# An antibody Fv against a putative metal-binding domain

A glycine, offering only bare backbone to a partner, was the most distinctive residue of the site. It lay in a helix, between a histidine and a cysteine, in a putative metal-binding domain-containing protein from Oxalobacteraceae.

Target sequence: MMLRKLSSALAAIFARSAAANPKIACFHCGERVRQKRVVQVVFDGVCRDVCCHGCAAILSTVEQLGQSKQYLAQKQQLD

Starting antibody Fv: VH: QVQLVQSGAEVKKPGASVKVSCKASGYNFRVYTIGWFRQAPGQGLEWIGDILIVVGHPNYNEIFKGKATMTADTSTNTAYMELSSLRSEDTAVYYCSRTLYDDPLEYWGQGTLVTVSS VL: DIQMTQRPDSLSASVGDRVTMSCKSSQSLYDSTYGKNRLTWYQQKPGQPPKLLIYWASTRASGVPDRFSGSGSGTDFTFTISSLQPEDIATYYCQNNRPGSYTFGQGTKVEIK

Predicted structure:
Amino acid sequence: MMLRKLSSALAAIFARSAAANPKIACFHCGERVRQKRVVQVVFDGVCRDVCCHGCAAILSTVEQLGQSKQYLAQKQQLD
Amino acid sequence: QVQLVQSGAEVKKPGASVKVSCKASGYNFRVYTIGWFRQAPGQGLEWIGDILIVVGHPNYNEIFKGKATMTADTSTNTAYMELSSLRSEDTAVYYCSRTLYDDPLEYWGQGTLVTVSS
Amino acid sequence: DIQMTQRPDSLSASVGDRVTMSCKSSQSLYDSTYGKNRLTWYQQKPGQPPKLLIYWASTRASGVPDRFSGSGSGTDFTFTISSLQPEDIATYYCQNNRPGSYTFGQGTKVEIK
């Protein structure tokens, strides 16, 4: 389920249903984790879901280095 | 399983350079950071630096700037650390380790002994 | 730079003994974002790389026996082996786990009498 469509009412529905807590892929490492456990980080102007604070820190570091476009280009080429 | 396999022992003369390799397997190499450490005989561990693999960006301990050069090759899943202008004080076991930014150092290479003697 | 000081430098104990050692940092290792201390313990046997035992001061790594534990906060930390086993002969290191400033204590060597 695409997290960017989530609203406060939709978040409440997710909290009441096991089917509302799907696994999603970490934007950085690809590990699938339950949506309730994701960490969110803004990267290249977009809110990205990652599996842990380590992955969030990597994305933040890439952005601080000014290399977010390089990261995204490499990710598309390998995916 | 995560494995880090380092290149073999080296014997060098003062003033030479050495390049130690660390070949990674069992995980997505680009996702993580590789840190480099050394341990002189009878001494504790010393951090040399780390390299953010996804963009090839090294971060050096200040005392190793200009002495150590860290690189990575994502096509072979191999990280490298080169030491220049070797002195006898650089005799140590050199280790690579994998981390995810601020995670603990769970996975280590087997170590590479570098001996600098005249 | 954060200095890490371990005590004692070495100790000798019998199988089954409770063993403790200390680690002091020159600055607080408390991370307010996580509400935890960035202190890690490793075991190192001769000819081997370090093995992770404890992180966040008191969390055991996967597969680490219950006899190993860590405690403390701020600048003062303790590592304990509740019942020393023959395979625990090693040098134990504490480490400041702040990114970009990783520093290790000088180690505590544990031997069997």
């Amino acid at each position: 389920m695409m997290l960017r469509k989530l609203s406060s009412a939709l978040a409440a529905i997710f909290a009441r249903s096991a089917a509302a807590n799907p696994k999603i892929a970490c934007f950085h490492c690809g590990e699938r984790v339950r949506q309730k456990r994701v960490v969110q980080v803004v990267f290249d102007g977009v809110c990205r879901d990652v599996c842990c604070h380590g992955c969030a820190a990597i994305l933040s570091t890439v952005e601080q280095l000014g290399q977010s476009k390089q990261y995204l280009a490499q990710k598309q080429q390998l995916d | 399983q995560v494995q880090l396999v380092q290149s073999g022992a080296e014997v060098k003369k003062p003033g030479a350079s050495v390049k130690v390799s660390c070949k990674a397997s069992g995980y997505n190499f680009r996702v993580y950071t590789i840190g480099w450490f050394r341990q002189a005989p009878g001494q504790g561990l010393e951090w040399i630096g780390d390299i953010l693999i996804v963009v090839g960006h090294p971060n050096y301990n200040e005392i190793f700037k200009g002495k150590a050069t860290m690189t990575a090759d994502t096509s072979t899943n191999t990280a490298y650390m080169e030491l220049s202008s070797l002195r006898s004080e650089d005799t140590a076991v050199y280790y690579c380790s994998r981390t995810l930014y601020d995670d603990p150092l769970e996975y280590w290479g087997q170590g590479t002994l570098v001996t600098v003697s005249s | 730079d954060i200095q890490m000081t371990q005590r004692p430098d070495s100790l000798s104990a019998s199988v089954g003994d409770r063993v403790t050692m200390s680690c002091k940092s020159s600055q607080s290792l408390y991370d307010s974002t996580y509400g935890k201390n960035r202190l890690t313990w490793y075991q190192q046997k001769p000819g081997q790389p370090p093995k992770l035992l404890i992180y966040w001061a008191s969390t055991r790594a996967s597969g680490v026996p219950d006899r190993f534990s860590g405690s403390g906060s701020g600048t003062d930390f303790t590592f304990t082996i509740s019942s020393l086993q023959p395979e625990d002969i090693a040098t134990y290191y504490c480490q400041n786990n702040r990114p970009g400033s990783y520093t290790f204590g000088q180690g505590t060597k544990v031997e069997i009498k």

All structures and effects here were computed, not measured, and rest on how a prediction model rated each interface. Numbering is sequential along each chain and follows no antibody scheme.

At the start, heavy-chain Val31 in CDR-H1 made a backbone hydrogen bond to target His28 and touched Cys29. In CDR-H2, heavy-chain Leu52 met target Ile58, Val54 met target Tyr71, Val55 met target Val62 and Gln67, and His57 met target Leu65. In CDR-H3, heavy-chain Leu100 covered target Gly54 and Cys55, while Tyr101 lay against target Ala57 and Ile58. Light-chain Tyr34 in CDR-L1 rested on target His53. This design was the first lead.

## 1. Heavy-chain p.Leu100Asp

The p.Leu100Asp mutant ranked lower than the starting design. Leucine had covered target Gly54 and Cys55, whereas aspartate reached only Gly54. A shorter, charged side chain probably suited this patch poorly, since burying a carboxylate strips it of water. An added contact between heavy-chain Val31 and target His28 did not compensate.

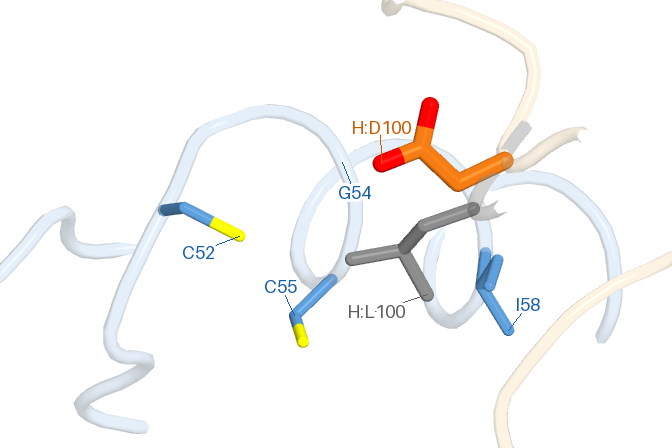
Heavy-chain p.Leu100Asp, with the old side chain in gray, the new one in orange, and target Cys52, Gly54, Cys55 and Ile58 in blue. Throughout, dashed lines are the polar contacts of just the one model drawn; only those that persist from model to model count as bonds in the text.

## 2. Heavy-chain p.Arg30Glu / light-chain p.Tyr34Phe

Together, p.Arg30Glu/p.Tyr34Phe scored below the starting design. Light-chain Phe34 kept the contact with target His53. Heavy-chain Arg30 had grazed target Gln74 and Leu78, and glutamate grazed His28 and Leu78, while heavy-chain Val55 gained target Tyr71. These contacts did not explain the decline, which could have come from the charge reversal or the missing hydroxyl.

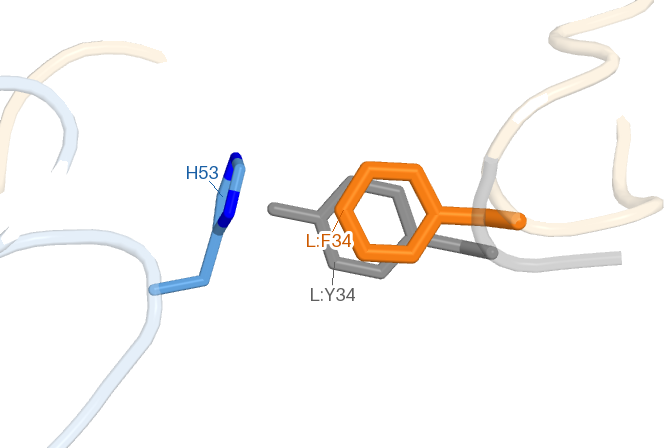
Light-chain p.Tyr34Phe beside target His53.

## 3. Heavy-chain p.Leu52Tyr/p.Tyr101Trp

The pair p.Leu52Tyr/p.Tyr101Trp was expected to reduce affinity. Heavy-chain Tyr52 kept target Ile58 and added Thr61, while heavy-chain Trp101 kept target Ala57 but exchanged Ile58 for Gly54. The larger rings may have fitted less well around the branched isoleucine, although neither substitution was tested alone.

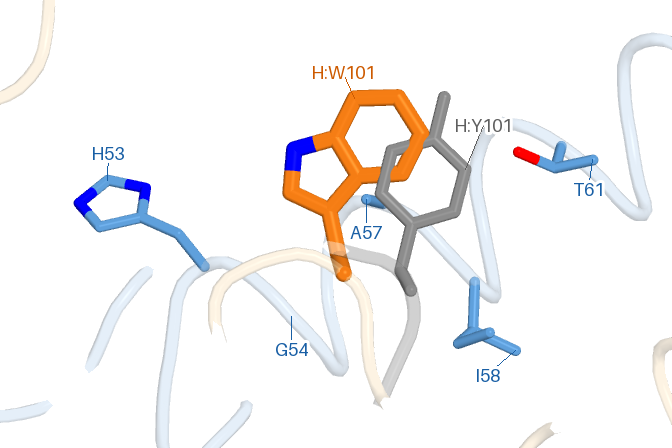
Heavy-chain p.Tyr101Trp with target His53, Gly54, Ala57, Ile58 and Thr61.

## 4. Heavy-chain p.Val55Phe / light-chain p.Tyr34Trp

With p.Val55Phe/p.Tyr34Trp, the Fv ranked far lower than the starting design. Heavy-chain Val55 had sat against target Val62 and Gln67, and light-chain Tyr34 against target His53, but the mutant could not be placed reliably. Both side chains grew, so crowding at either site was a plausible cause.

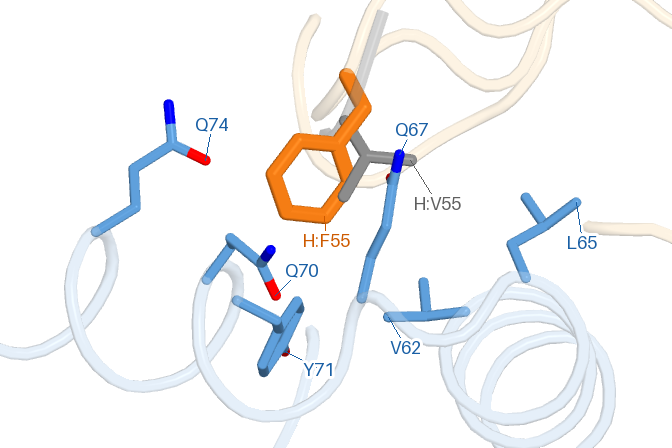
Heavy-chain p.Val55Phe among target Val62, Leu65, Gln67, Gln70, Tyr71 and Gln74.

## 5. Heavy-chain p.Asp102Ile / light-chain p.Tyr34Ile

The p.Asp102Ile/p.Tyr34Ile mutant scored above the starting design and became the current lead. Heavy-chain Asp102 had only brushed target Gly54, whereas isoleucine settled against both His53 and Gly54. Light-chain Ile34 still met target His53. Elsewhere, heavy-chain Val55 lost target Val62, and heavy-chain Leu100 lost target Cys55. Replacing a charge with nonpolar surface beside the glycine may have helped, but the gain belonged to the pair.

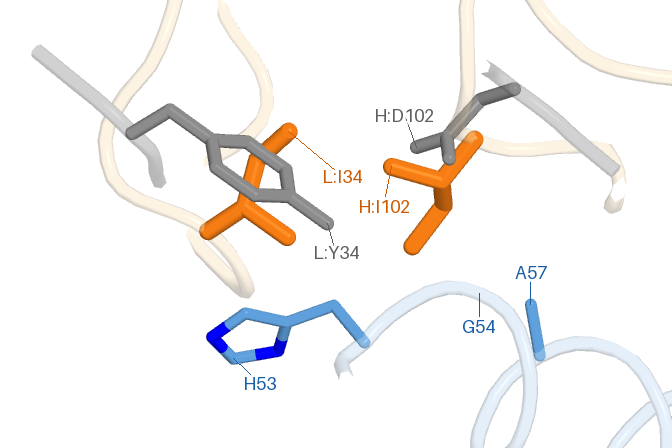
Heavy-chain p.Asp102Ile and light-chain p.Tyr34Ile with target His53, Gly54 and Ala57.

## 6. Heavy-chain p.Leu100His

The substitution p.Leu100His ranked about level with the current lead and was not kept. In that lead, leucine touched target Gly54 and Ile58. Histidine held both and added Cys55, and heavy-chain Val31 gained packing against target His28. A ring that can remain neutral apparently covered this surface as adequately as leucine.

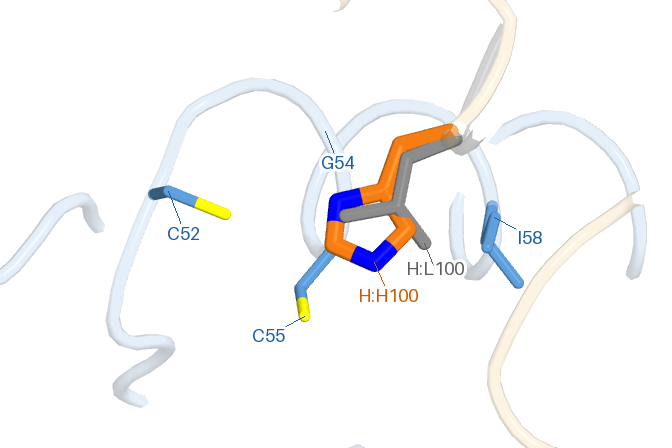
Heavy-chain p.Leu100His facing target Cys52, Gly54, Cys55 and Ile58.

## 7. Heavy-chain p.Val55Gly/p.Ile102Val

Combining p.Val55Gly/p.Ile102Val was expected to reduce affinity sharply. In the current lead, heavy-chain Val55 touched target Gln67, Gln70 and Tyr71, with a backbone hydrogen bond to Gln70, and heavy-chain Ile102 covered target His53 and Gly54. No dependable complex emerged for the mutant. Both substitutions removed nonpolar surface, and glycine may also have loosened CDR-H2.

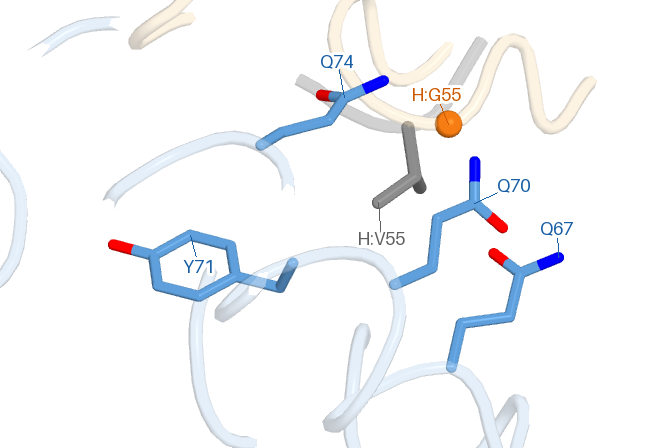
Heavy-chain p.Val55Gly, laid onto the earlier design's pose, near target Gln67, Gln70, Tyr71 and Gln74.

## 8. Heavy-chain p.Thr99Ser

The p.Thr99Ser mutant ranked higher and took over as the current lead. Neither threonine nor serine made a lasting contact with the target, but neighbouring heavy-chain Leu100 regained target Cys55. The effect was presumably indirect, as removing a methyl group may have let CDR-H3 settle differently.

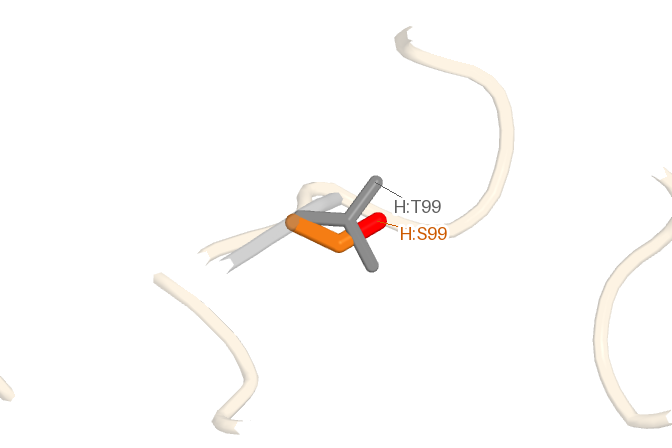
Heavy-chain p.Thr99Ser, with no target residue near enough to be drawn.

## 9. Heavy-chain p.Leu52Gly/p.Leu100Val

The double substitution p.Leu52Gly/p.Leu100Val scored far below the current lead. Heavy-chain Leu52 had lain against target Ile58 and Thr61, and heavy-chain Leu100 against target Gly54, Cys55 and Ile58. The mutant's placement was uncertain. Shortening both leucines probably removed much of the cover over Ile58, though their separate shares were unknown.

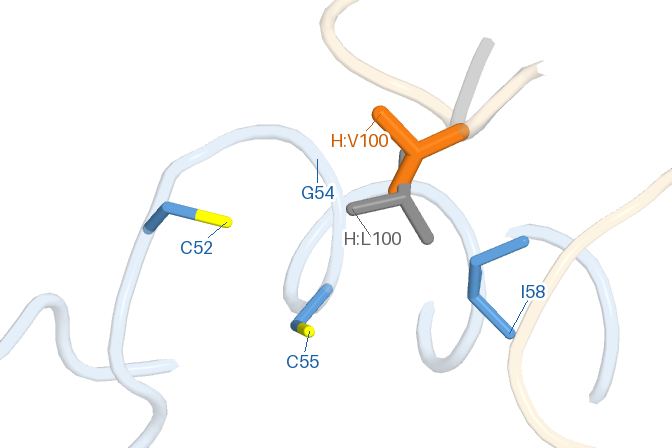
Heavy-chain p.Leu100Val, superimposed on the earlier design's pose, with target Cys52, Gly54, Cys55 and Ile58.

## 10. Heavy-chain p.Val54Pro/p.His57Thr

The pair p.Val54Pro/p.His57Thr was expected to enhance affinity, and both substitutions were carried forward. Heavy-chain Pro54 kept target Tyr71 and added His28. Heavy-chain Thr57 kept target Leu65 and formed a hydrogen bond to Gln67.

Nearby, heavy-chain Leu52 gained target Val62, and heavy-chain Val55 recovered target Tyr71 and the backbone bond to Gln70, although heavy-chain Leu100 lost target Cys55. Proline may have steadied the loop while threonine supplied a well-placed hydroxyl, but neither could be credited alone.

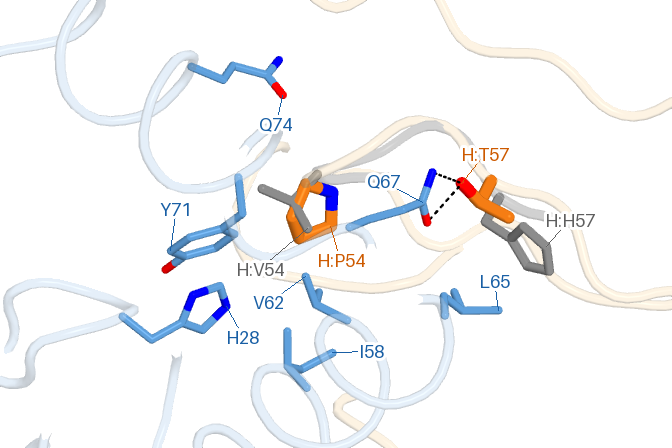
Heavy-chain p.Val54Pro/p.His57Thr with target residues including His28, Leu65, Gln67 and Tyr71.

## 11. Heavy-chain p.Pro54Asn

On its own, p.Pro54Asn ranked lower than the current lead. Asparagine retained target Tyr71 but gave up His28, and heavy-chain Val55 slipped off target Val62. This suggested that proline's rigid, nonpolar ring both bridged the two target rings and helped position the next residue.

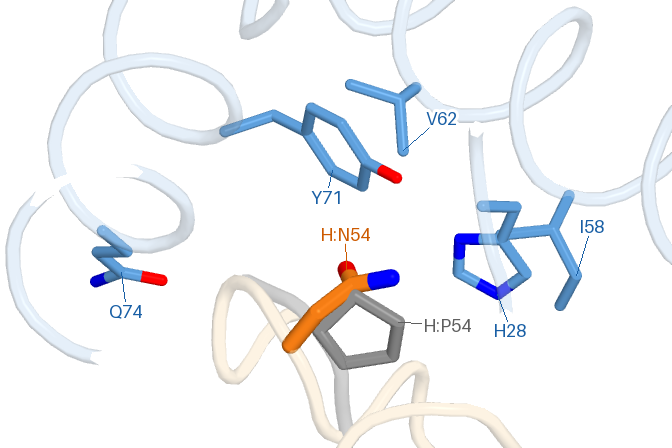
Heavy-chain p.Pro54Asn near target His28, Ile58, Val62, Tyr71 and Gln74.

## 12. Heavy-chain p.Leu100Thr

The p.Leu100Thr mutant scored below the current lead. Leucine had spanned target Gly54 and Ile58, but threonine touched only Gly54. Reach seemed to matter here, because histidine had spanned both without penalty, whereas the short aspartate had also ranked lower.

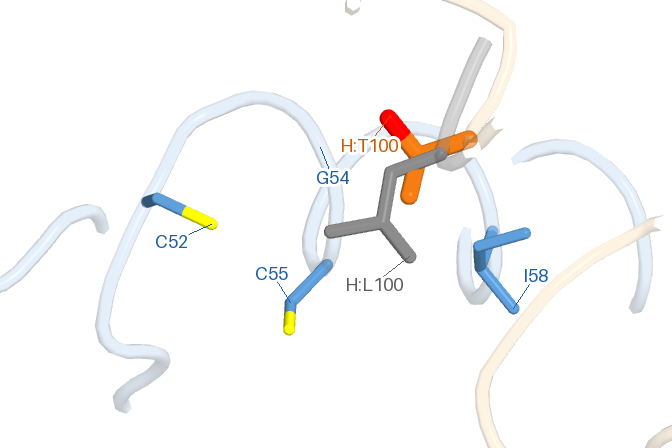
Heavy-chain p.Leu100Thr opposite target Cys52, Gly54, Cys55 and Ile58.

## 13. Heavy-chain p.Thr33Trp/p.Leu100Gln

Introducing p.Thr33Trp/p.Leu100Gln was expected to reduce affinity greatly. Heavy-chain Thr33 in CDR-H1 had scarcely reached target Ile58, whereas tryptophan pressed against Ile58 and Thr61. Heavy-chain Gln100 kept target Gly54 but lost Ile58. Heavy-chain Tyr101 also lost target Ile58 and Thr61, and heavy-chain Leu52 lost target Val62. The indole may have won its contacts by displacing its neighbours, and the polar glutamine may have added to the cost.

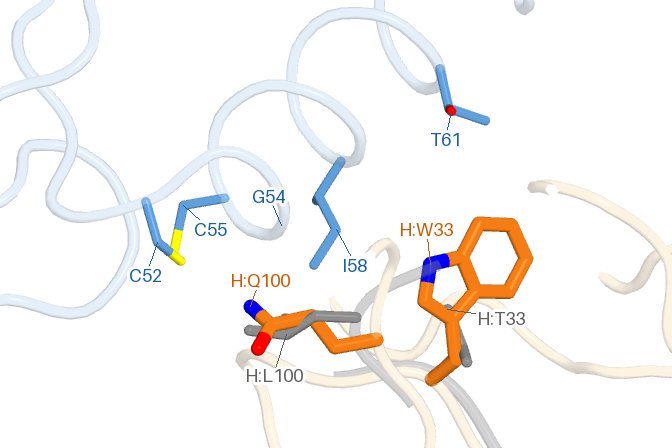
Heavy-chain p.Thr33Trp/p.Leu100Gln with target Cys52, Gly54, Cys55, Ile58 and Thr61.

## 14. Heavy-chain p.Ile102Asp / light-chain p.Thr33His

The p.Ile102Asp/p.Thr33His mutant ranked lower than the current lead. Heavy-chain Ile102 had covered target His53, Gly54 and Ala57, and the restored aspartate missed Ala57. Light-chain residue 33 only skimmed target His53 in either form. The result agreed with mutant 5 in suggesting that a carboxylate was unwelcome here, but again a second substitution was present.

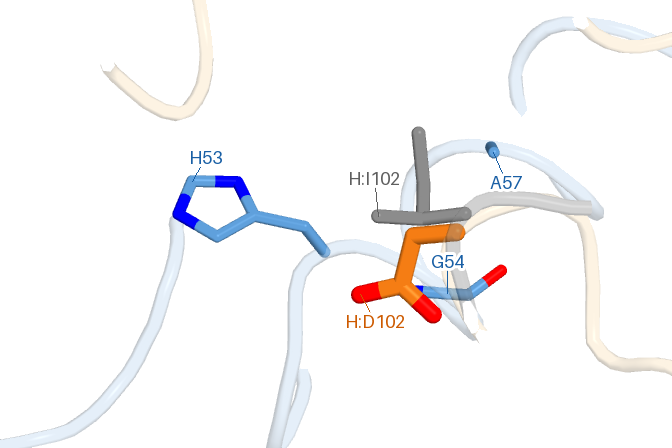
Heavy-chain p.Ile102Asp beside target His53, Gly54 and Ala57.

## 15. Heavy-chain p.Val55Leu

The single substitution p.Val55Leu scored far below the current lead. Like valine, leucine touched target Val62, Gln67, Gln70 and Tyr71, but the backbone hydrogen bond to Gln70 disappeared. Heavy-chain Leu52 also lost target Val62, and heavy-chain Pro54 lost target His28. An extra carbon and different branching were apparently enough to shift CDR-H2 out of a close fit.

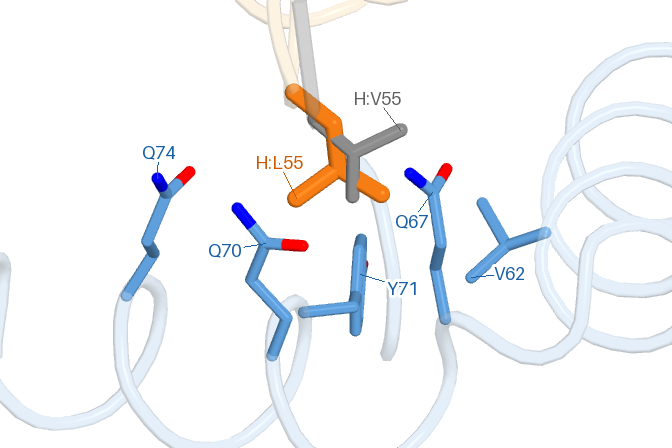
Heavy-chain p.Val55Leu among target Val62, Gln67, Gln70, Tyr71 and Gln74.

## 16. Heavy-chain p.Arg30Gly/p.Ile102Tyr

With p.Arg30Gly/p.Ile102Tyr, predicted affinity was essentially unchanged, and the current lead stayed. Heavy-chain Arg30 had rested on target Leu78, and heavy-chain Ile102 on target His53, Gly54 and Ala57, yet neither replacement held a steady contact. Heavy-chain Leu100 gained target Cys55, Tyr101 traded target Thr61 for Gly54, and Leu52 lost target Val62. Repacking of CDR-H3 may have offset the losses, so avoiding aspartate at position 102 perhaps mattered more than isoleucine's own contacts.

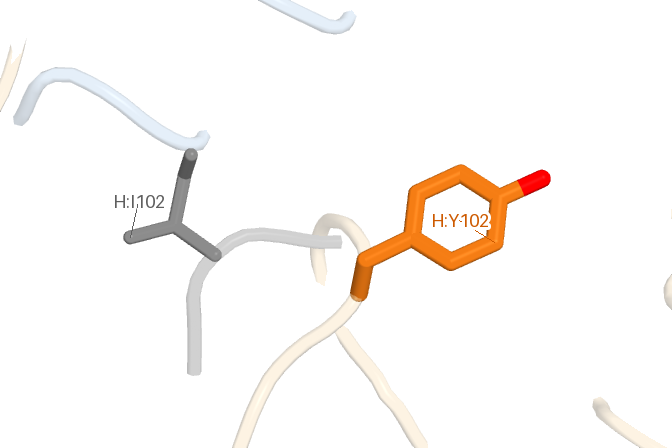
Heavy-chain p.Ile102Tyr, with the old binder laid onto the new pose and no target residue close enough to be drawn.

## 17. Heavy-chain p.Val55His

The p.Val55His mutant ranked far lower than the current lead. Valine had nestled among target Val62, Gln67, Gln70 and Tyr71, whereas histidine yielded no trustworthy arrangement of the complex. A larger, more polar ring probably could not fit a space that had poorly accommodated even leucine.

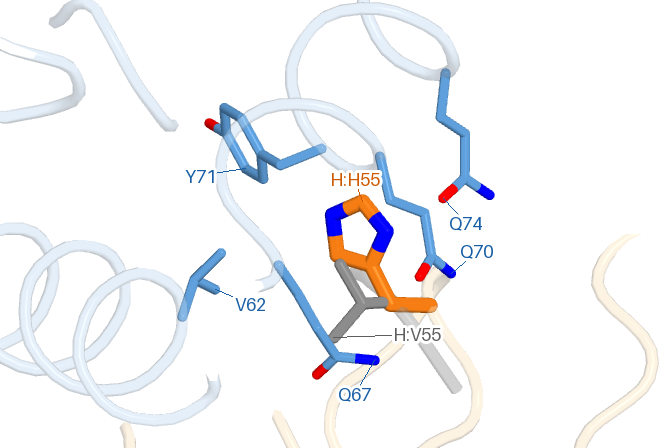
Heavy-chain p.Val55His, overlaid on the earlier design's pose, with target Val62, Gln67, Gln70, Tyr71 and Gln74.

## 18. Heavy-chain p.Leu52Phe

The substitution p.Leu52Phe was expected to reduce affinity severely. Leucine had fitted against target Ile58 and Val62, and the mutant was too uncertainly positioned for its contacts to be read. Both side chains are hydrophobic, so size or shape was the likelier problem, consistent with the decline of the tyrosine-bearing mutant 3.

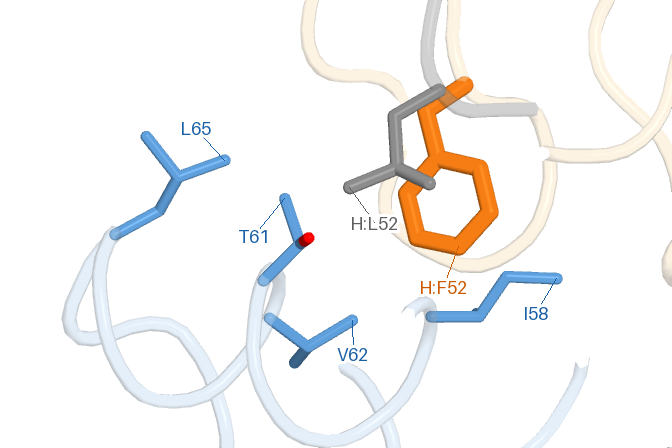
Heavy-chain p.Leu52Phe with target Ile58, Thr61, Val62 and Leu65.

## The final design and the target's preferences

The best design was mutant 10, which ranked far higher than the start and had a confidently predicted interface. It carried heavy-chain p.Val54Pro/p.His57Thr/p.Thr99Ser/p.Asp102Ile and light-chain p.Tyr34Ile.

Final sequence: VH: QVQLVQSGAEVKKPGASVKVSCKASGYNFRVYTIGWFRQAPGQGLEWIGDILIPVGTPNYNEIFKGKATMTADTSTNTAYMELSSLRSEDTAVYYCSRSLYIDPLEYWGQGTLVTVSS VL: DIQMTQRPDSLSASVGDRVTMSCKSSQSLYDSTIGKNRLTWYQQKPGQPPKLLIYWASTRASGVPDRFSGSGSGTDFTFTISSLQPEDIATYYCQNNRPGSYTFGQGTKVEIK

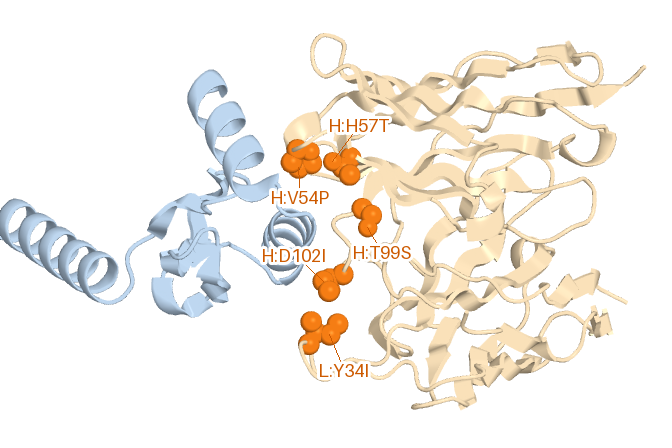
The whole final complex, with the target in pale blue, the binder in pale orange and the side chains that differ from the start as orange spheres.

The predictions favored an interface carried by closely fitted, mostly nonpolar heavy-chain residues. In CDR-H2, they preferred leucine at 52 against target Ile58 and Val62, proline at 54 against target His28 and Tyr71, and compact valine at 55 among target Val62, Gln67, Gln70 and Tyr71. Heavy-chain Thr57, introduced with the proline, offered a hydrogen bond to target Gln67, and the unvaried heavy-chain Val31 made a backbone bond to target His28.

In CDR-H3, they favored serine over threonine at 99 and, at 100, leucine or histidine spanning target Gly54 and Ile58, with heavy-chain Tyr101 retained along target Ala57, Ile58 and Thr61. On the evidence of paired substitutions, heavy-chain position 102 accepted isoleucine or tyrosine, and light-chain position 34 needed no aromatic ring to meet target His53.

The heavy-chain choices that the predictions disfavored were aspartate at 100 or 102, threonine at 100, asparagine at 54, aromatic rings at 52, and every tested departure from valine at 55. Glycine at 52 or 55 and tryptophan at 33 or 101 also warranted caution, although each was seen only alongside another substitution.